Biochemist: The target is the RNA polymerase-binding protein Rnk from Cytophagales, and the binder is a nanobody.

Target sequence: MNTLIISRLDYQRLQQWIGRAKTDFNFSNNQTNEILRTVNEATLLDPADMPADVVTMNSRVRLTYPESNHTLEVQLVYPELANIEKKRISIFAPLAVAILGCRQGTLTKMNTPNGTVTIKIEEVIYQPEAAGHMAL

Starting nanobody: QVQLAESGGGLVQPGGSLRLSCSASGGFSGADGVGWYRQAPGKQRELVASIEFLVPDSTNYADSVKGRFTISRDNVEKRVYLEMNNLKPEDTAVYYCNAKVDGADYWGQGTQVTVSS

Computed backbone of the complex, before any changes:
């Protein structure tokens, strides 16, 4: 059972990006369908009501891969700002889909060509909603 | 849009080696990973090797190439390589670089590898 939490603002923006991706023949239907399933199954809250320990768009998070004990810090961003060398991953990246809406301290899974990888949300380092960075 | 370019293909005798290289416009900065695929005449394109950039121990190989092929990334040159050793005639194919960037798949034009005596 997936108990993900996504803000209504992120939901609206994600729907717009998914719509644009569906018109791009370079995107696979599997990728967009995974994102759609995640956002459509999530609990929606207004940005002001978001718990501070939930991974949201533009959040910076620390992750641990328990099976290998590797740690990684990433920031979730919309595609125009993606830069993997700066650890900014787009929502269309499988890692981003796996962690969006998850709470700090929980485990989630990501599919890779080598099988399923377990990921722990170790810390939400920065969440725009908690920092009050929701104003335009 | 991302443009991929493969190089390093050619004609080689059985037991020989080749190193394929893939470059991307923008140097893979938005890419989550890279795969090498191959397609022999009359066959479907198949995955040969892949690497995920953010997943530890993320290299994957088709059973037919394990121990002979190595995928690697050079962050300085902004290239992904496929080192192919102990080549066999059944490795003959067009080899394609694939990159996943912002959820979209991009493909190169392919490079021919021919293993023949």
């Amino acid at each position: 059972m997936n108990t993900l939490i996504i803000s209504r603002l992120d939901y609206q923006r994600l729907q717009q990006w998914i719509g644009r991706a569906k018109t791009d023949f370079n995107f696979s239907n599997n990728q967009t369908n995974e994102i759609l399933r995640t956002v459509n199954e999530a609990t929606l809250l207004d940005p002001a009501d978001m718990p501070a320990d939930v991974v949201t768009m533009n959040s910076r998070v620390r992750l641990t891969y328990p099976e290998s004990n590797h740690t990684l810090e990433v920031q979730l961003v919309y595609p125009e700002l993606a830069n993997i060398e700066k650890k900014r991953i787009s929502i269309f990246a499988p890692l981003a889909v796996a962690i969006l809406g998850c709470r700090q301290g929980t485990l989630t899974k990501m599919n890779t060509p080598n099988g399923t990888v377990t990921i722990k949300i170790e810390e939400v380092i920065y969440q725009p909603e908690a920092a009050g960075h929701m104003a335009l | 849009q991302v443009q991929l370019a493969e190089s390093g293909g050619g004609l080689v005798q059985p037991g020989g080696s080749l190193r394929l290289s893939c470059s991307a416009s923008g140097g893979f900065s938005g890419a989550d990973g890279v795969g090498w695929y191959r397609q022999a005449p009359g066959k479907q394109r198949e995955l040969v090797a892949s690497i995920e950039f953010l997943v530890p121990d993320s290299t994957n190989y088709a059973d037919s190439v394990k121990g002979r092929f190595t995928i690697s990334r050079d962050n300085v040159e902004k290239r992904v390589y496929l080192e192919m050793n102990n080549l066999k005639p059944e490795d003959t194919a067009v080899y394609y670089c694939n990159a996943k960037v912002d959820g979209a798949d991009y493909w190169g034009q392919g490079t021919q590898v021919t293993v023949s005596s």

Which site are we considering?

Structural biologist: A surface of helices, strands and loops that includes target Phe27, Tyr65, Ile84, Pro94 and Asn114. Both the complexes and the binding outcomes are computed predictions, not measurements. Numbering runs sequentially along each chain, including the nanobody's binding loops, CDR1 to CDR3.

Biochemist: What do the binder mutations Phe53Val, Leu54Asn and Asp105Ser do?

Structural biologist: The first two lie in CDR2, the third in CDR3. The start has no reliable placement on Rnk, so its contacts are unknown. This variant is inferior by the score. It too lacks a dependable pose, so contacts cannot explain why.

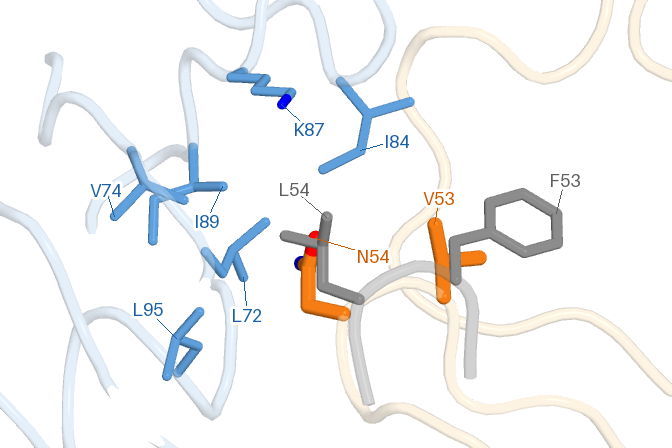
Leu54Asn and Phe53Val with target Ile84 and Leu95, with old side chains gray, new ones orange and target residues blue. Throughout, dashed lines are the polar contacts of just the one model drawn; the text counts only contacts that most of the models share.

Biochemist: And Phe53Leu, Ser58Thr and Gly103Pro, again from the start?

Structural biologist: The calculation disfavors them, and the placement stays uncertain. Proline may restrict CDR3, but its effect is not isolated.

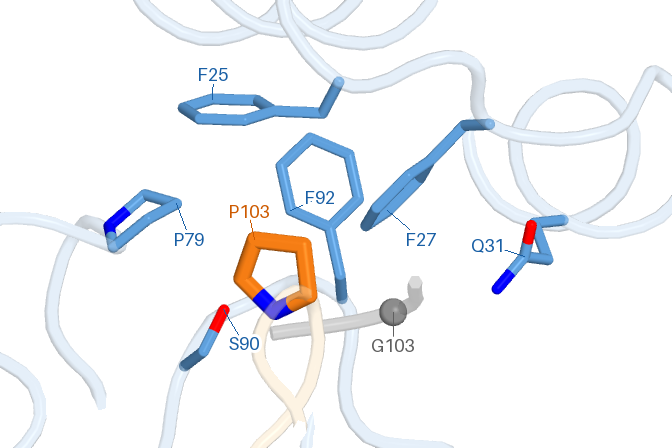
Gly103Pro with target Phe25, Phe27 and Phe92.

Biochemist: What about Ser50Val and Leu54Phe in CDR2, with Ala104Phe and Tyr106Val in CDR3?

Structural biologist: That variant is predicted to bind more weakly, so the start remains the running best. These hydrophobic replacements yield no convincing pose.

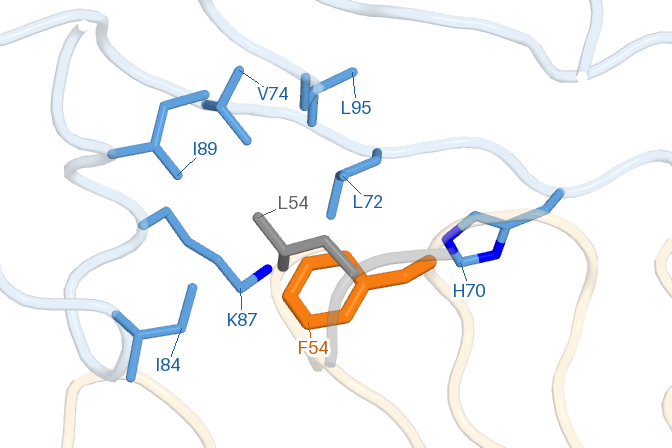
Leu54Phe with target Leu72, Ile89 and Leu95.

Biochemist: How do Glu52Tyr, Asp57Gly and Asp102Trp fare?

Structural biologist: They remove acidic side chains from CDR2 and CDR3. The variant is far superior by the score and becomes the running best. A defined pose appears: binder Tyr52 rests against target Pro94 and Met110, while Gly57 grazes target Thr112, Asn114 and Val117. Binder Trp102 meets target Phe25, Phe27, Pro79 and Glu80, and hydrogen-bonds to the Pro79 backbone. Aromatic rings probably suit these largely nonpolar patches better than carboxylates, which are costly to bury, though the three mutations share the credit.

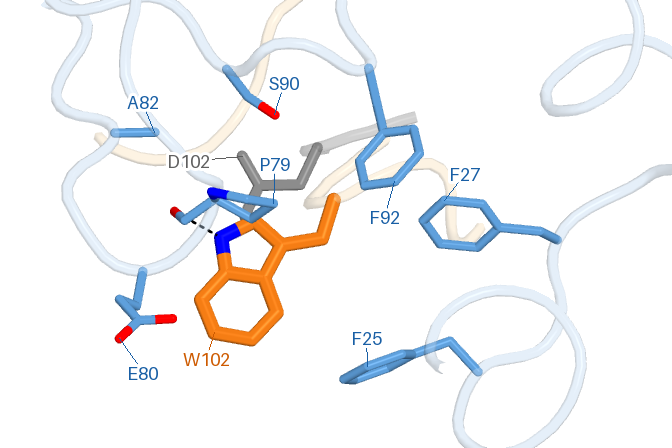
Asp102Trp with target Phe25, Phe27, Pro79 and Glu80.

Biochemist: On that background, what about Tyr52Phe, Phe53Tyr and Thr59Tyr?

Structural biologist: Binder Tyr52 has the contacts just described, Phe53 lies against target Ile84, and Thr59 hydrogen-bonds through its backbone to target Asn114. The calculation favors the variant, so all three carry forward. The pose shifts: Phe52 meets target Thr112 and Pro113, Tyr53 keeps Ile84, and Tyr59 has no consistent partner. Binder Leu54 leaves target Ile84 for Pro94, Leu95 and Met110, while binder Asp32 and Val55 lose their packing against target Ala93 and Leu95, respectively. Better seating of the leucine may outweigh those losses.

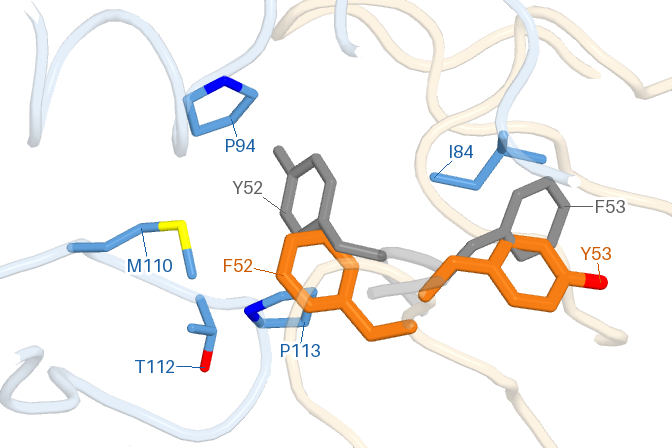
Tyr52Phe and Phe53Tyr with target Ile84, Thr112 and Pro113.

Biochemist: What happens with Val55Ile, Ser58Tyr, Lys100Asn and Trp102Asn?

Structural biologist: Val55 contacts target Tyr65 and Val117, Ser58 brushes target Asn114, and Lys100 leans on target Pro113. Trp102 now spans target Phe27, Pro79, Ser90, Phe92 and Ala93. Predicted binding is far weaker, with no reliable pose. Small, polar asparagine probably cannot replace the tryptophan's broad ring, although the other mutations may contribute.

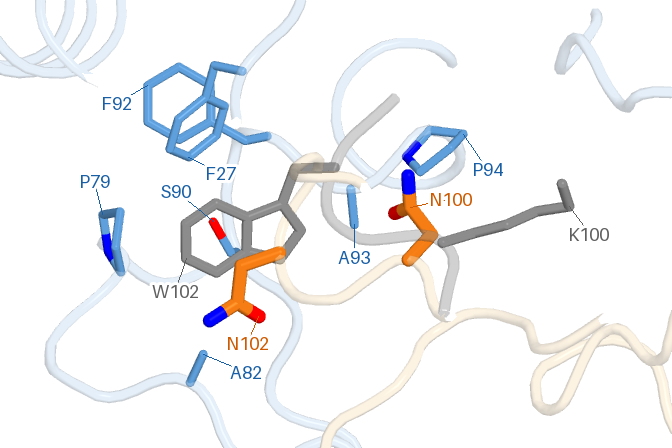
Trp102Asn and Lys100Asn with target Phe27, Pro79 and Phe92.

Biochemist: And Ser29Val, Leu54Tyr and Gly103Asp?

Structural biologist: Ser29, in CDR1, shares a backbone-to-backbone hydrogen bond with target Ile84. Leu54 occupies its hydrophobic patch, its backbone bonding to target Tyr65, and Gly103 skims target Pro94. The calculation strongly disfavors this variant, and its placement is uncertain. Tyrosine may be too bulky for the leucine's space, or aspartate too polar for its surroundings.

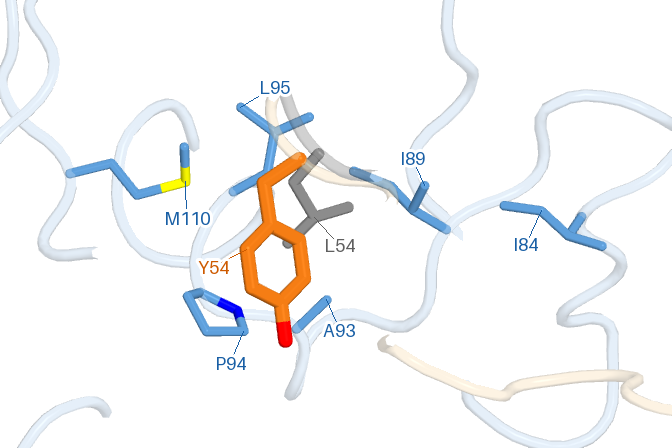
Leu54Tyr with target Pro94, Leu95 and Met110.

Biochemist: What of Tyr53Phe, Val55Leu and Ala104Val?

Structural biologist: The old residues touch target Ile84, the Tyr65 and Val117 pair, and Gln31, respectively. The variant is far inferior by the score and has no trustworthy pose. Extra bulk at binder position 55 or 104 might interfere, but the contacts do not explain so large a drop.

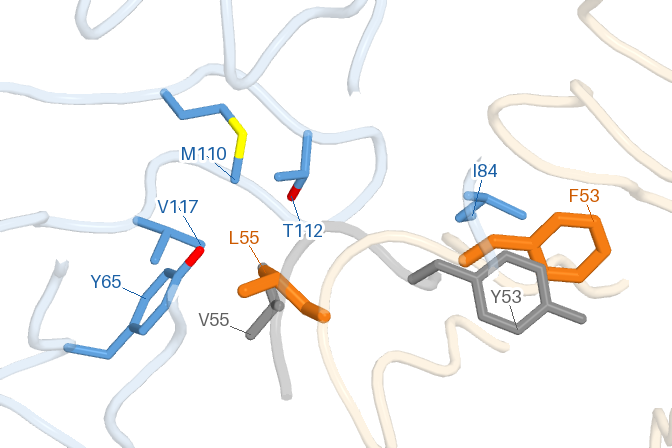
Val55Leu and Tyr53Phe with target Tyr65, Ile84 and Val117.

Biochemist: How about Asp32Tyr, Pro56Thr and Ser58Asn?

Structural biologist: Asp32 lightly touches target Ala93 and Pro94, as Ser58 does target Asn114. Pro56 nestles against target Tyr65, His70 and Leu72, its backbone hydrogen-bonding to His70. The variant is predicted to bind much more weakly, and no clear pose emerges. Losing proline's ring could loosen CDR2 and remove useful packing.

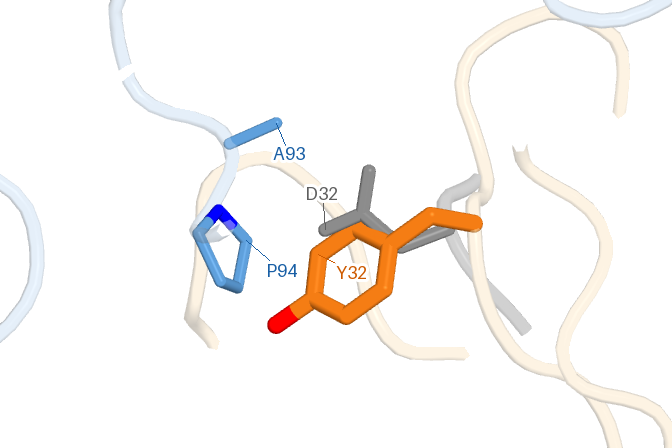
Asp32Tyr, overlaid on the earlier pose, with target Ala93 and Pro94.

Biochemist: And Ala31Asp, Pro56Leu and Trp102Ser?

Structural biologist: Ala31 just reaches target Ile84, while Pro56 and Trp102 cover the patches around target His70 and Phe92. This combination is heavily disfavored by the calculation and cannot be placed reliably. Disturbing both patches at once is a plausible cause.

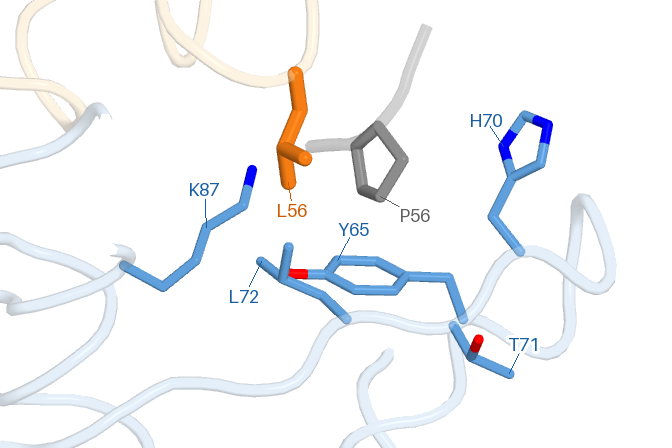
Pro56Leu, overlaid on the earlier pose, with target Tyr65, His70 and Leu72.

Biochemist: What comes of Gly30Arg, Phe52Tyr, Tyr53Phe and Gly103Ser?

Structural biologist: Gly30 has no regular partner, Phe52 contacts target Thr112 and Pro113, Tyr53 meets target Ile84, and Gly103 grazes target Pro94. The variant is predicted to bind more tightly and becomes the running best. Both rings keep their partners, Arg30 brushes target Ala82, and Ser103 skims target Gln31 and Pro94. A salt bridge from binder Arg73 to target Glu85 disappears. These changes do not clearly explain the gain.

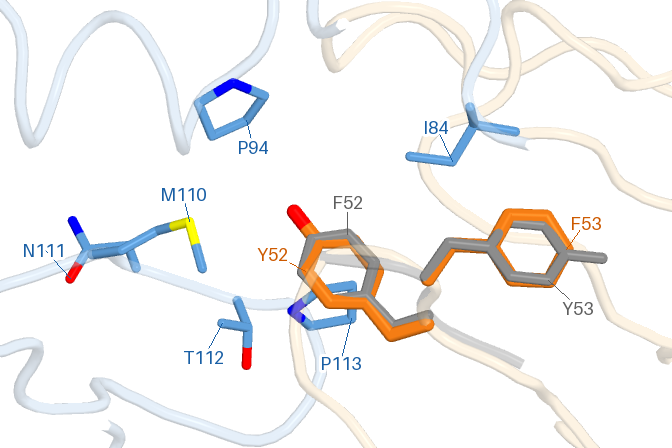
Phe52Tyr and Tyr53Phe with target Ile84, Thr112 and Pro113.

Biochemist: From there, what about Ser29Leu, Leu54Phe, Pro56Ile and Ser58Ala?

Structural biologist: Ser29 contacts target Asn83 and bonds to Ile84. Binder Leu54, Pro56 and Ser58 still sit by target Leu95, His70 and Asn114, respectively. By the score, the variant is greatly inferior, and its pose is unresolved. Enlarging Leu54 while removing the proline may spoil the fit of CDR2.

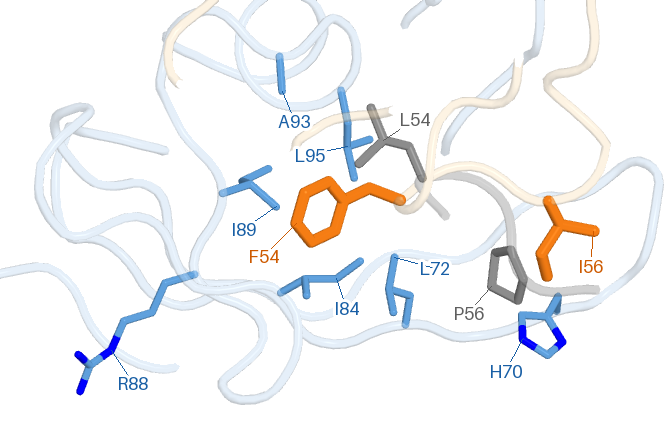
Leu54Phe and Pro56Ile with target His70, Leu72 and Leu95.

Biochemist: And Phe53Val, Ser58His and Trp102Ile?

Structural biologist: Phe53 touches target Ile84, and Ser58 grazes target Asn114. Trp102 covers target Phe25, Phe27, Pro79, Ser90, Phe92 and Ala93. Much weaker binding is predicted, although a pose survives. Val53 and His58 keep the same partners. Ile102 retains target Phe27 and Phe92 and adds packing and a backbone hydrogen bond to Gln31, but loses the rest. Binder Leu54 also loses target Pro94. This suggests that hydrophobicity alone cannot replace tryptophan's wide, flat surface.

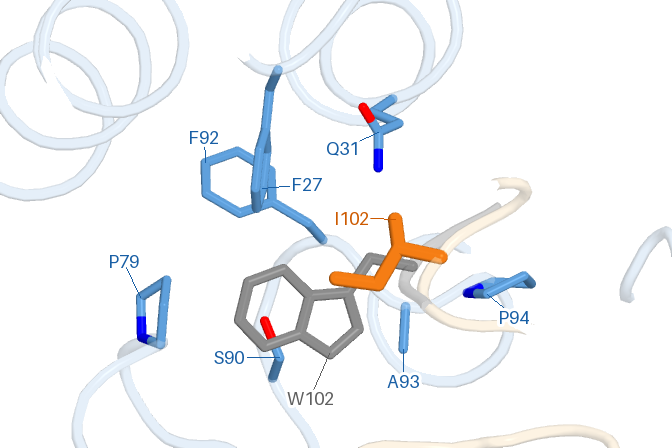
Trp102Ile with target Phe27, Gln31, Pro79 and Phe92.

Biochemist: What do Ser29Glu, Tyr52His, Leu54Ile and Ser103Asp give?

Structural biologist: Ser29 adjoins target Asn83 and Ile84, and Tyr52 lies on target Thr112 and Pro113. Leu54 fills the patch around target Leu95, and Ser103 makes only glancing contacts. The calculation strongly disfavors the variant, leaving no dependable pose. Added negative charge or altered branching at position 54 could be responsible.

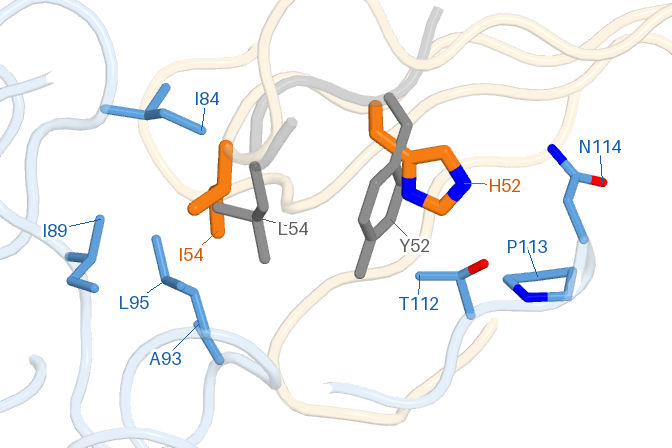
Leu54Ile and Tyr52His with target Leu95, Thr112 and Pro113.

Biochemist: What about Phe28Trp, Ser29Arg and Asp32Gly, all in CDR1?

Structural biologist: Phe28 brushes target Ile84, where Ser29 makes its backbone bond, and Asp32 skims target Ala93 and Pro94. The variant is far inferior by the score, with uncertain placement. Larger side chains and a flexible glycine might reshape the loop.

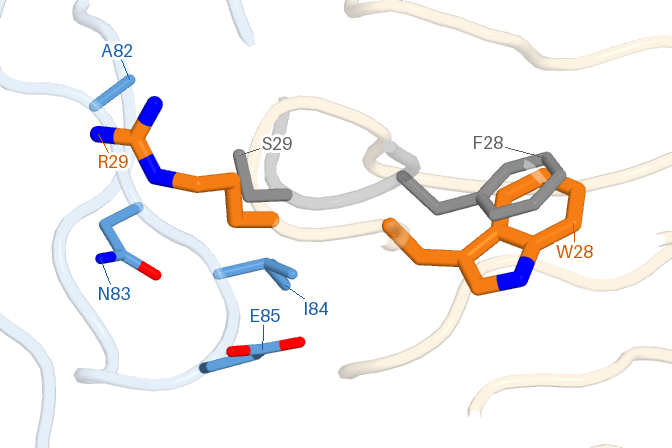
Ser29Arg and Phe28Trp with target Asn83, Ile84 and Glu85.

Biochemist: And Tyr52Glu, Val55Pro, Trp102Asp and Ala104Arg?

Structural biologist: The first three cover the patches at target Pro113, Tyr65 and Phe92, while Ala104 just reaches target Gln31. Predicted binding is far weaker, and no clear pose remains. Restoring the starting acids at 52 and 102 probably sets charge against nonpolar surfaces, though the proline and arginine may matter too.

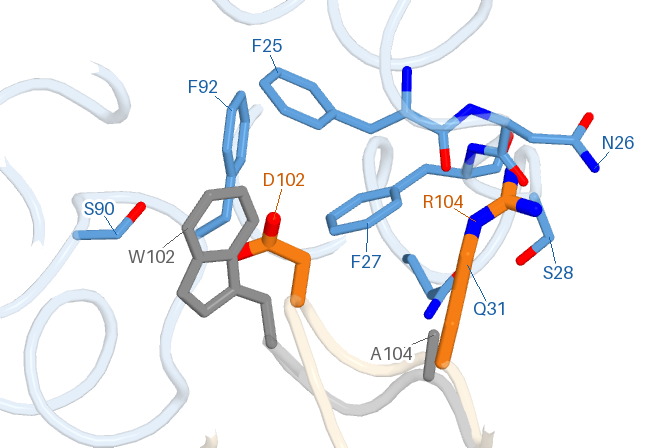
Trp102Asp and Ala104Arg, overlaid on the earlier pose, with target Phe25, Phe27, Gln31 and Phe92.

Biochemist: How do Ser29Gln, Ser103Ile and Ala104His compare?

Structural biologist: Ser29 holds target Asn83 and Ile84, while Ser103 and Ala104 both graze target Gln31. The variant is inferior by the score, so the running best stands. Gln29 keeps serine's contacts and adds target Glu85. Ile103 meets target Phe27 and Gln31, and His104 contacts target Phe27 and hydrogen-bonds to the Phe25 backbone. However, binder Trp102 loses target Phe27, and binder Leu54 loses target Pro94. The new contacts may displace more valuable ones.

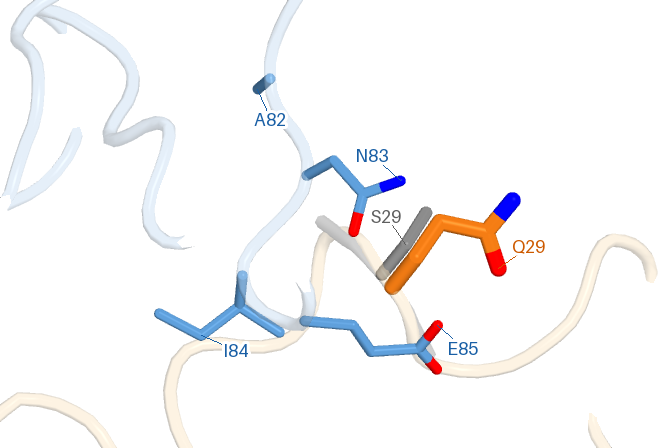
Ser29Gln with target Asn83, Ile84 and Glu85.

Biochemist: Which design is best overall?

Structural biologist: The one carrying Gly30Arg, Glu52Tyr, Asp57Gly, Thr59Tyr, Asp102Trp and Gly103Ser. It is far superior to the start by the score, and its interface is confidently modelled.

Its sequence: QVQLAESGGGLVQPGGSLRLSCSASGGFSRADGVGWYRQAPGKQRELVASIYFLVPGSYNYADSVKGRFTISRDNVEKRVYLEMNNLKPEDTAVYYCNAKVWSADYWGQGTQVTVSS

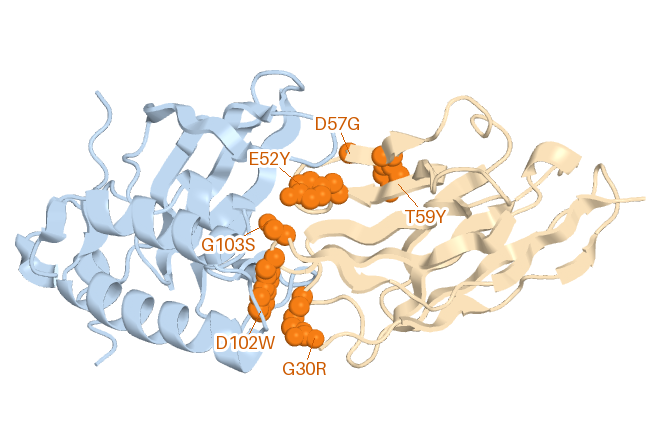
The final complex, target pale blue and binder pale orange, with side chains that differ from the start as orange spheres.

Biochemist: So what does this target want from a binder?

Structural biologist: The predictions favor a broad aromatic side chain, tryptophan, at binder position 102, against target Phe25, Phe27, Pro79 and Phe92. In CDR2 they favor rings at 52 and 53, facing target Pro113 and Ile84, then Leu54 against target Pro94, Leu95 and Met110, and compact Val55 and Pro56 around target Tyr65.

Binder Ser29 supplies a backbone bond to target Ile84, and binder Lys100 rests on target Pro113. From the framework, Asn60 hydrogen-bonds to target Asn114 and Asn75 touches target Glu85.

The calculation disfavors combinations that put acids at 52 and 102, shrink Trp102, replace residues 54 to 56, or add neighboring contacts at the tryptophan's expense. Because the mutations come in groups, each single-position preference remains an inference.